# Side-chain substitutions in a minibinder against a Streptomyces recombinase family protein

The target was a recombinase family protein from Streptomyces, or possibly one domain of it: MATPEITTREETVPAAVRPDPCSALLYVCVDRSIYSLQLPADRAEEEGRAYAAVHGWRVAEVIRDPYDDPDPQHRDGWRRVRQLVQAGAAATFITRWPEAIAPSTAVDLRHREIRWLQARGVRVRYSWAPLAAHQDQRS

The starting design was a minibinder of 63 residues: MRVEFPEEDLHIIMDFLQERYRRGKPPLELTVHDGPNPGVTLTVETEEEYRELMRFYRKQKAQ

Here is the predicted structure of the unmutated complex.
């Protein structure tokens, strides 16, 4: 009887935290000003959830930030995004478009955060409606 | 005409498409490839669109 190796290959299995491959974080950071042309937060969340559903991804958490600080690391929600990513909580990060991460006047900060996510194996995706991939499925 | 970009540059392509949208230009077909060879493909219809795309892309990469 006795099965000495009941589970693990002893061959150098790294102790890595792996997210559920279908799990996603949805980040919403939109201007609440009535003078802004940006999409309201509720609409951005709705688009993001629909985007995740089309791809078979489960939204593990929705995180919202006010659009008031160009540095994402100064925002409470973005700090939570980073904590969840470091904990292996999600395989995919979804936001409406790159400006939600940082404005065009702070492109260096935007690239820093995107690279940080990518370096941890997180898929970065954008839910903006013209990017629905249904057009490519035609042939 | 299909133009391919590395996956890490998706945000640049998104900015280009967003700028076109603000200017009222027709949408371009975008495909994001997931898998062993990830990447981004943008289909442009004219030489002028290709030149606009590459000018924008090179400017963003040179930052």

The target's site combined a hydrophobic patch (W97, P98, Y126, W128 and L131), a helix bearing R110, H111 and I114, and a strand bearing the positively charged R123 and R125. The binder laid its first helix across the patch and the target helix, while its second strand and nearby loops met the charged strand.

All structures and binding changes here were predicted by computer, not measured in the lab. Each mutant was made from, and compared with, the best design so far, called the reference.

## 1. H11T

H11, in the binder's first helix, lay against target P98, H111 and I114 and formed a hydrogen bond with H111. In the H11T mutant, the binder's predicted hold on the target was far weaker. The binder could no longer be placed with confidence, so the new contacts were unknown. Threonine was probably too short to fill the space, and its β-branched shape suits a helix poorly.

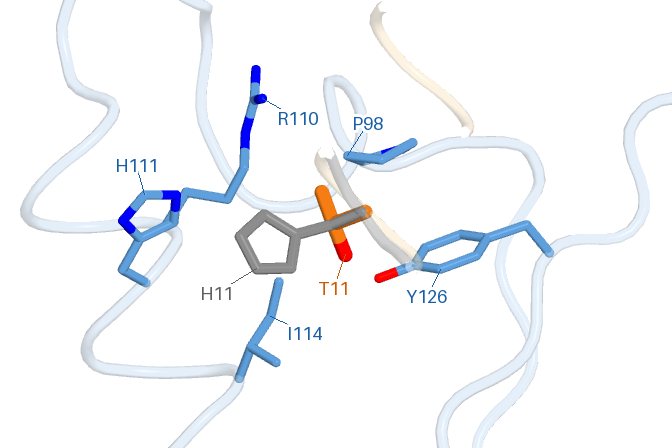
H11T laid onto the reference pose, with the old side chain in gray, the new one in orange, and target P98, R110, H111, I114 and Y126 in blue. Here and below, any dashes link polar atoms that lie close in one sampled model; only those that persist from model to model count as bonds in the text.

## 2. L17M

Further along the same helix, binder L17 rested on target L131. Predicted binding after L17M was on par with that of the reference, and the substitution was not kept. Methionine only grazed target W128, while binder Q18 gained a hydrogen bond to target E99. One sizeable nonpolar side chain apparently served about as well as the other.

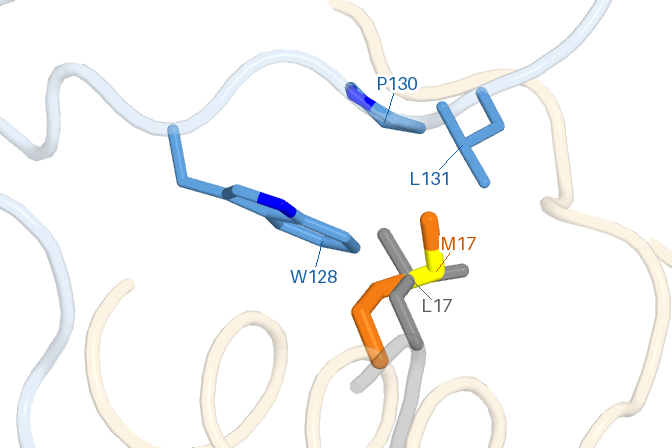
L17M beside target W128, P130 and L131.

## 3. E29P

E29 sat in a binder loop and made no consistent contact with the target. Carrying E29P, the binder was predicted to bind better, and it became the reference. Proline had no steady partner either, but it may have helped by stiffening the loop. The hydrogen bond from binder Q18 to target E99 appeared again, although it had come with no net gain in L17M.

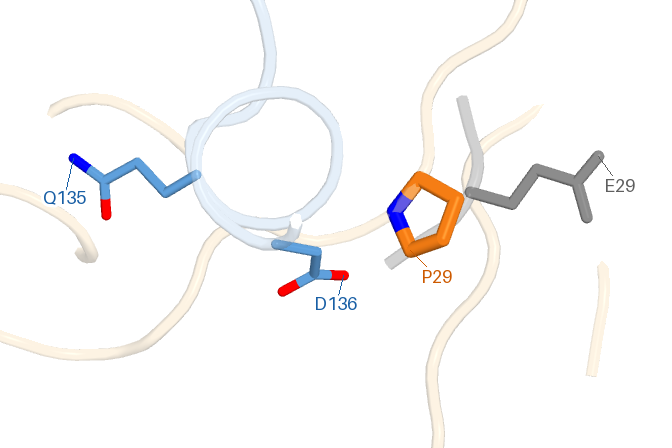
E29P with target Q135 and D136.

## 4. D34W

In the reference, the binder's loop residue D34 formed a salt bridge with target R125. In the D34W mutant, the modelled hold on the target was much weaker. Tryptophan reached target H55 and W57 but gave up the salt bridge, which suggested that aromatic packing could not replace a negative charge beside this arginine.

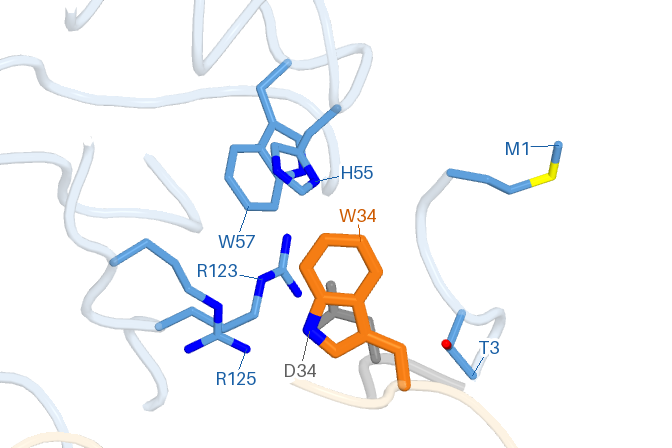
D34W among target M1, T3, H55, W57, R123 and R125.

## 5. L30I

L30, in the binder's second strand, had touched target L131 in the starting design but had no lasting contact in the reference. Computed binding after L30I was better, making E29P/L30I the reference. Isoleucine only brushed L131. Because β-branched residues favor strands, the benefit may have come from a steadier binder backbone.

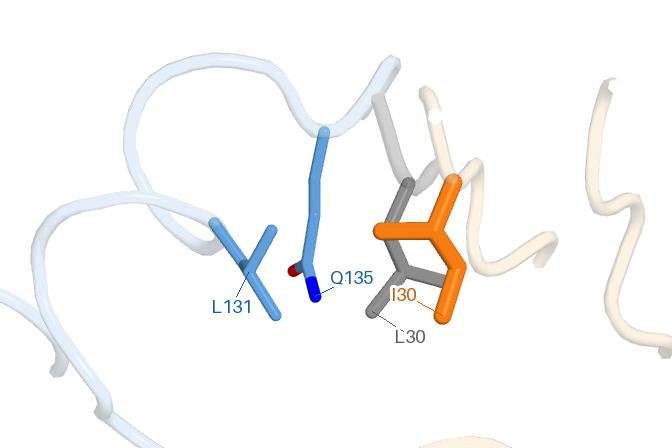
L30I with target L131 and Q135.

## 6. Q60N

Q60, in the binder's second helix, was hydrogen-bonded to target H111. With Q60N, the binder was impaired in predicted binding relative to the reference. Asparagine retained the amide but made only marginal contact with H111. Being one methylene shorter, it probably could not span the distance needed for the bond.

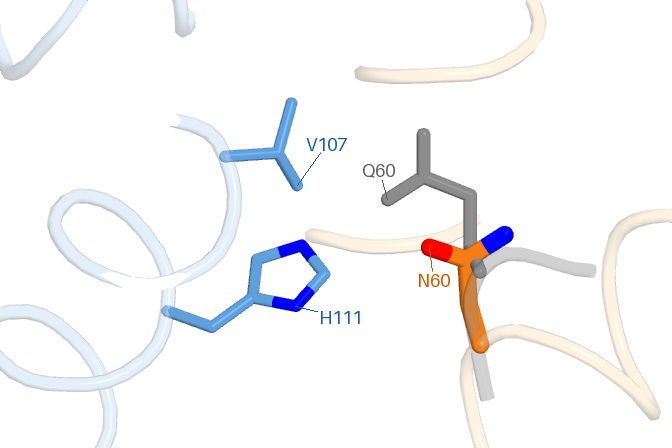
Q60N near target V107 and H111.

## 7. M14Q

M14, in the binder's first helix, nestled against target P98, Y126 and W128. In the M14Q mutant, the binder's hold was predicted to be far weaker, and no reliable bound arrangement emerged. Glutamine is close to methionine in length, so the likely problem was burying a polar amide among nonpolar rings.

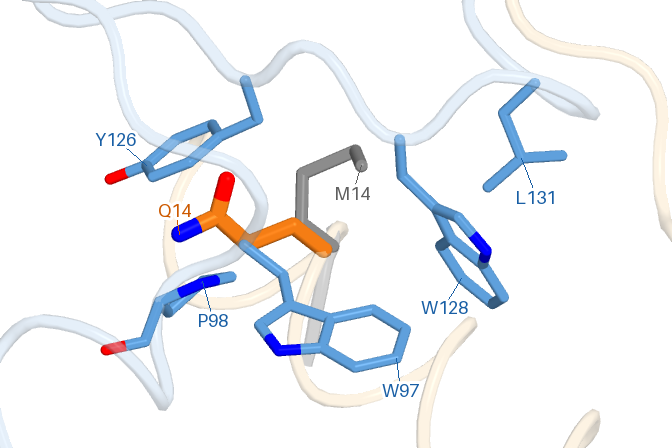
M14Q laid onto the reference pose, with target W97, P98, Y126, W128 and L131.

## 8. V32L

V32, in the binder's second strand, leaned on target R125. Modelled binding after V32L was about equal to that of the reference, so valine stayed. Leucine kept the R125 contact, and binder Y21 picked up packing against target W97. The nonpolar stem of the arginine seemed to accommodate either aliphatic side chain.

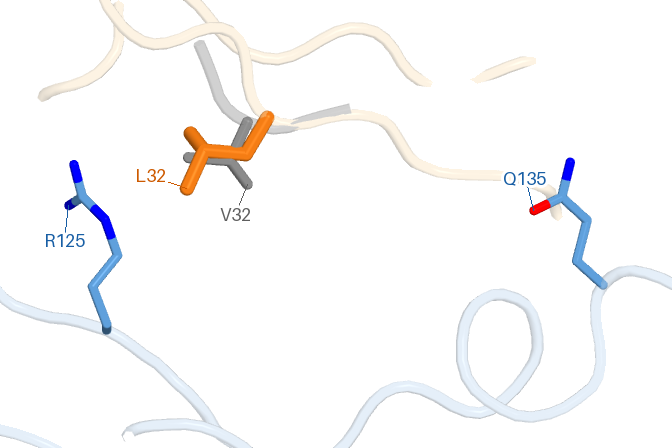
V32L beside target R125 and Q135.

## 9. L17A

L17 of the binder's first helix still rested on target L131. Carrying L17A, the binder was expected to bind less well than the reference. Alanine lost that packing and only skimmed target W128. Methionine had also lost the L131 contact but without penalty, so nonpolar bulk here probably mattered more than any one partner.

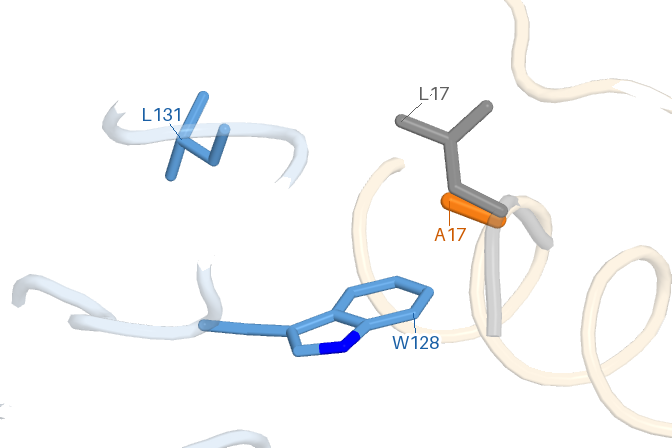
L17A with target W128 and L131.

## 10. H33D

H33, in the binder's second strand, made only glancing contact with target R125. In the H33D mutant, the computed hold on the target was weaker. Aspartate touched R125 just as lightly and formed no salt bridge, so the contacts did not explain the loss. Its poor tendency to form strands was one possible cause.

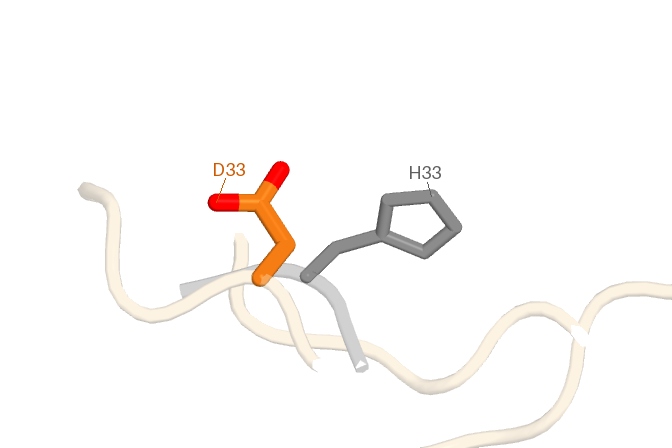
H33D, with no target residue close enough to be drawn.

## 11. M14H

This substitution returned to binder M14 and its contacts with target P98, Y126 and W128. Predicted binding after M14H was far worse than that of the reference. Histidine kept P98 and Y126 but lost W128. Binder P27 gained contact with target P130, while hydrogen bonds from the binder's E8 backbone to target Q118 and from its Q60 to target H111 disappeared. Together with M14Q, this pointed to a need for a flexible, nonpolar side chain.

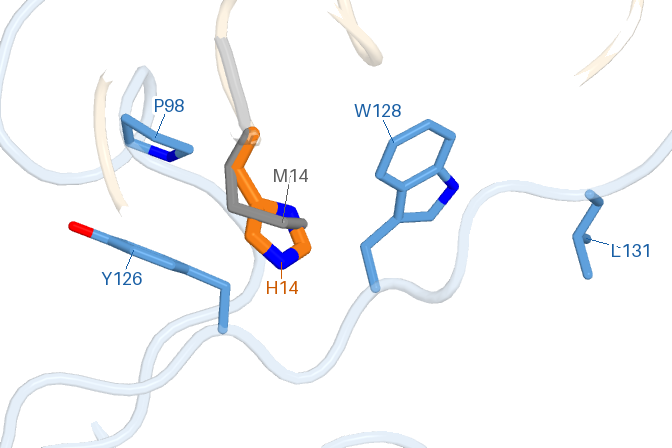
M14H among target P98, Y126, W128 and L131.

## 12. D34E

The binder's loop residue D34 was still paired with target R125. Carrying D34E, the binder showed improved predicted binding, and E29P/L30I/D34E became the reference. Glutamate preserved the salt bridge and also lay against target H55 and W57, while binder E7 added packing against R125. The extra methylene apparently let it reach the surface that tryptophan had found without sacrificing the charge.

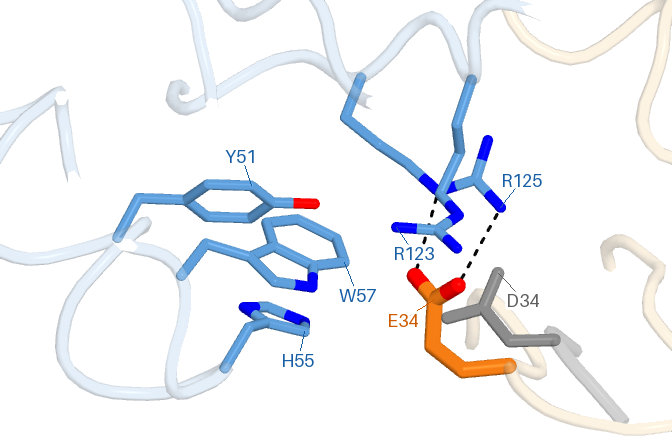
D34E among target Y51, H55, W57, R123 and R125.

## 13. Q18M

Q18, in the binder's first helix, touched target W97 and was hydrogen-bonded to target E99. In the Q18M mutant, the modelled hold was essentially unchanged, and glutamine was retained. Methionine settled against target W97, E99 and W128, so broader packing may have offset the lost hydrogen bond.

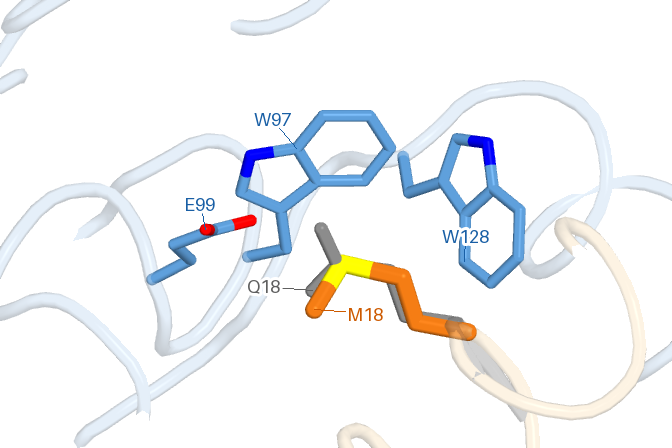
Q18M beside target W97, E99 and W128.

## 14. Q60N

Q60N was tried again in the updated reference, where binder Q60 both packed against target H111 and formed a hydrogen bond with it. Computed binding after the substitution was worse than that of the reference. Asparagine scarcely reached H111, the binder shifted on the target, and binder H11 came to rest against H111. The repeated loss supported the idea that this amide needed glutamine's length.

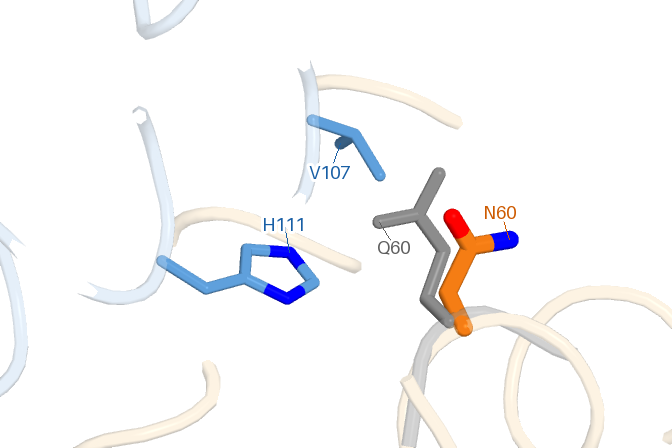
Q60N with target V107 and H111.

## 15. E8Q

E8, in a binder loop, used its backbone to form a hydrogen bond with target Q118. With E8Q, the binder was predicted to bind more weakly than the reference. The backbone bond survived, leaving no change in contacts to account for the result. Removing a negative charge may have reduced longer-range attraction to this arginine-rich site.

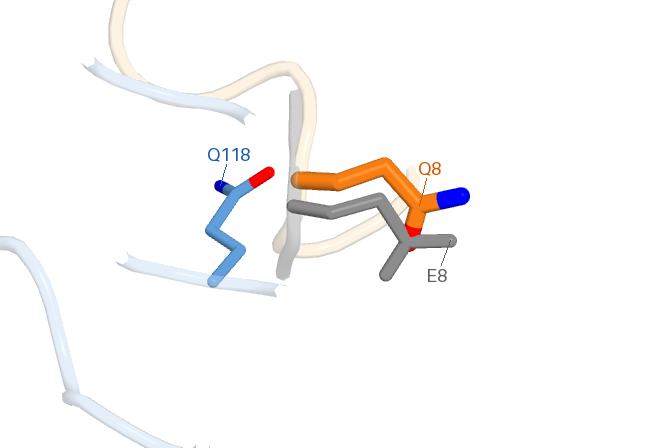
E8Q beside target Q118.

## 16. Q60K

Here lysine replaced binder Q60, the second-helix residue that lay against target H111 and was hydrogen-bonded to it. In the Q60K mutant, the predicted hold on the target was much weaker. Lysine hardly touched H111 despite its length. Taken with Q60N, this suggested that both reach and the amide mattered, and a positive charge may also have been unwelcome near an already basic surface.

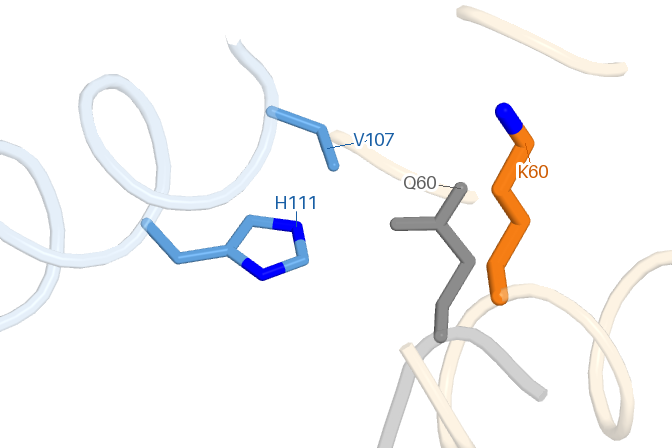
Q60K near target V107 and H111.

## 17. L10F

L10, early in the binder's first helix, sat against target Y126. Modelled binding after L10F was far worse than that of the reference. Phenylalanine still met Y126, but binder E8, P27 and Q60 lost their respective interactions with target Q118, L131 and H111: packing for P27 and hydrogen bonds for the others. The larger ring may have acted as a wedge that loosened distant parts of the interface.

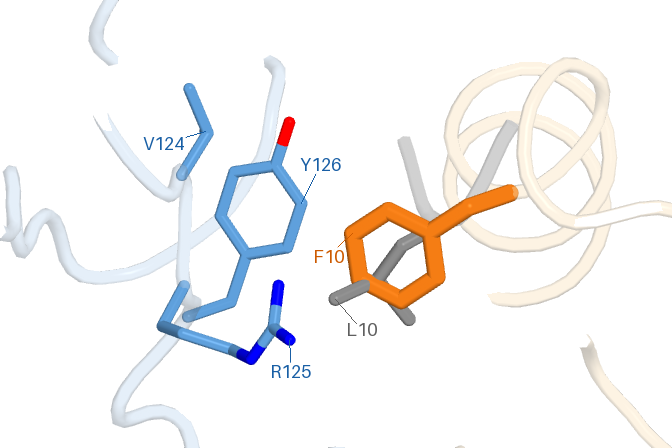
L10F with target V124, R125 and Y126.

## 18. R22G

R22, late in the binder's first helix, formed a salt bridge with target E99. Carrying R22G, the binder was greatly impaired in predicted binding. Glycine made only faint contact with target W128, and the binder moved: its R23 took over the E99 salt bridge and touched target W97, while its Y21 came away from W128. The replacement bridge apparently could not make up for the altered fit, and glycine may also have destabilized the helix.

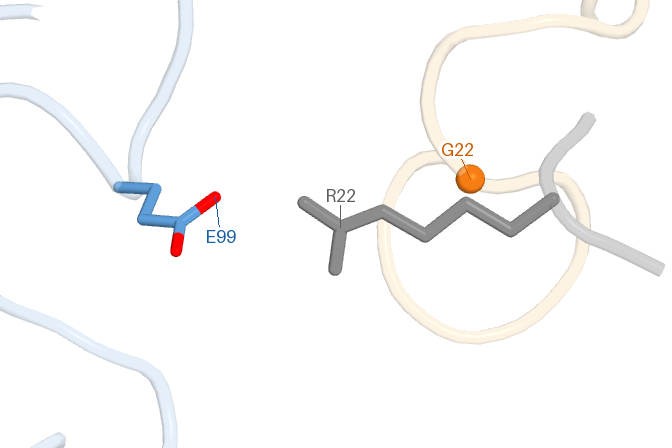
R22G with target E99.

## 19. D15Q

D15, in the middle of the binder's first helix, made a salt bridge with target R110. In the D15Q mutant, the computed hold on the target was far weaker, and the binder's position became too uncertain to assign contacts. Neutral glutamine cannot form a salt bridge, so that charge pair had probably helped to anchor the helix.

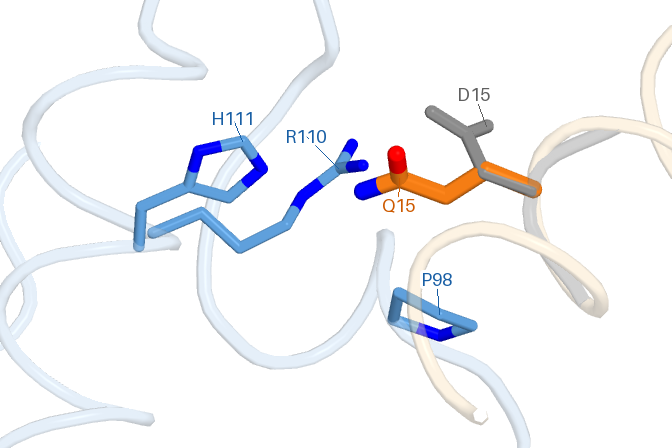
D15Q laid onto the reference pose, with target P98, R110 and H111.

## The final design and what the target favored

The best design overall carried E29P/L30I/D34E: MRVEFPEEDLHIIMDFLQERYRRGKPPLPITVHEGPNPGVTLTVETEEEYRELMRFYRKQKAQ

It was predicted to bind far better than the starting design, and its interface was modelled with confidence.

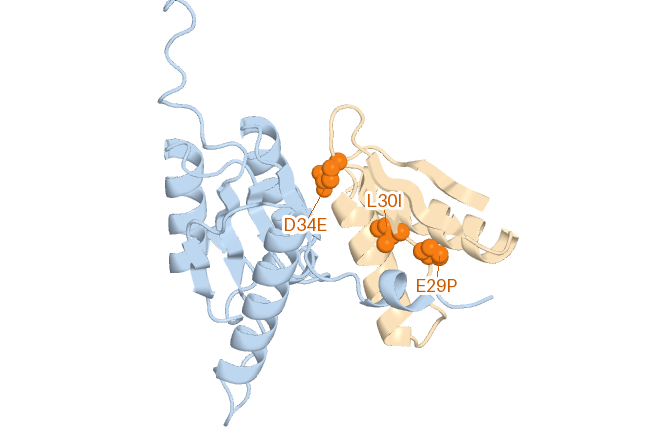
The final complex, with the target in pale blue, the binder in pale orange, and the side chains of E29P/L30I/D34E as orange spheres.

The predictions favored a closely fitted first helix on the binder. That meant flexible, nonpolar M14 against target P98, Y126 and W128, leucine rather than a larger ring at position 10, and H11, which finally lay against target I114 and Y126. There was more freedom at binder positions 17 (leucine or methionine), 18 (glutamine or methionine) and, on the strand, 32 (valine or leucine).

Around this core, they favored polar side chains with matching charge and reach: binder D15 for target R110, R22 for target E99, and Q60 for target H111. Glutamate did best at binder position 34, where it joined binder E7 in pairing with target R125 and also reached target H55 and W57. Binder P29 and I30 helped with little direct contact, possibly by supporting the fold.

The predictions disfavored polar residues at binder position 14, smaller side chains at 11, 17 and 22, loss of the negative charge at 8, 15 or 34, aspartate at 33, and asparagine or lysine at 60. The designs that fared best kept the core packing and charge pairs while making modest changes at the edge of the interface.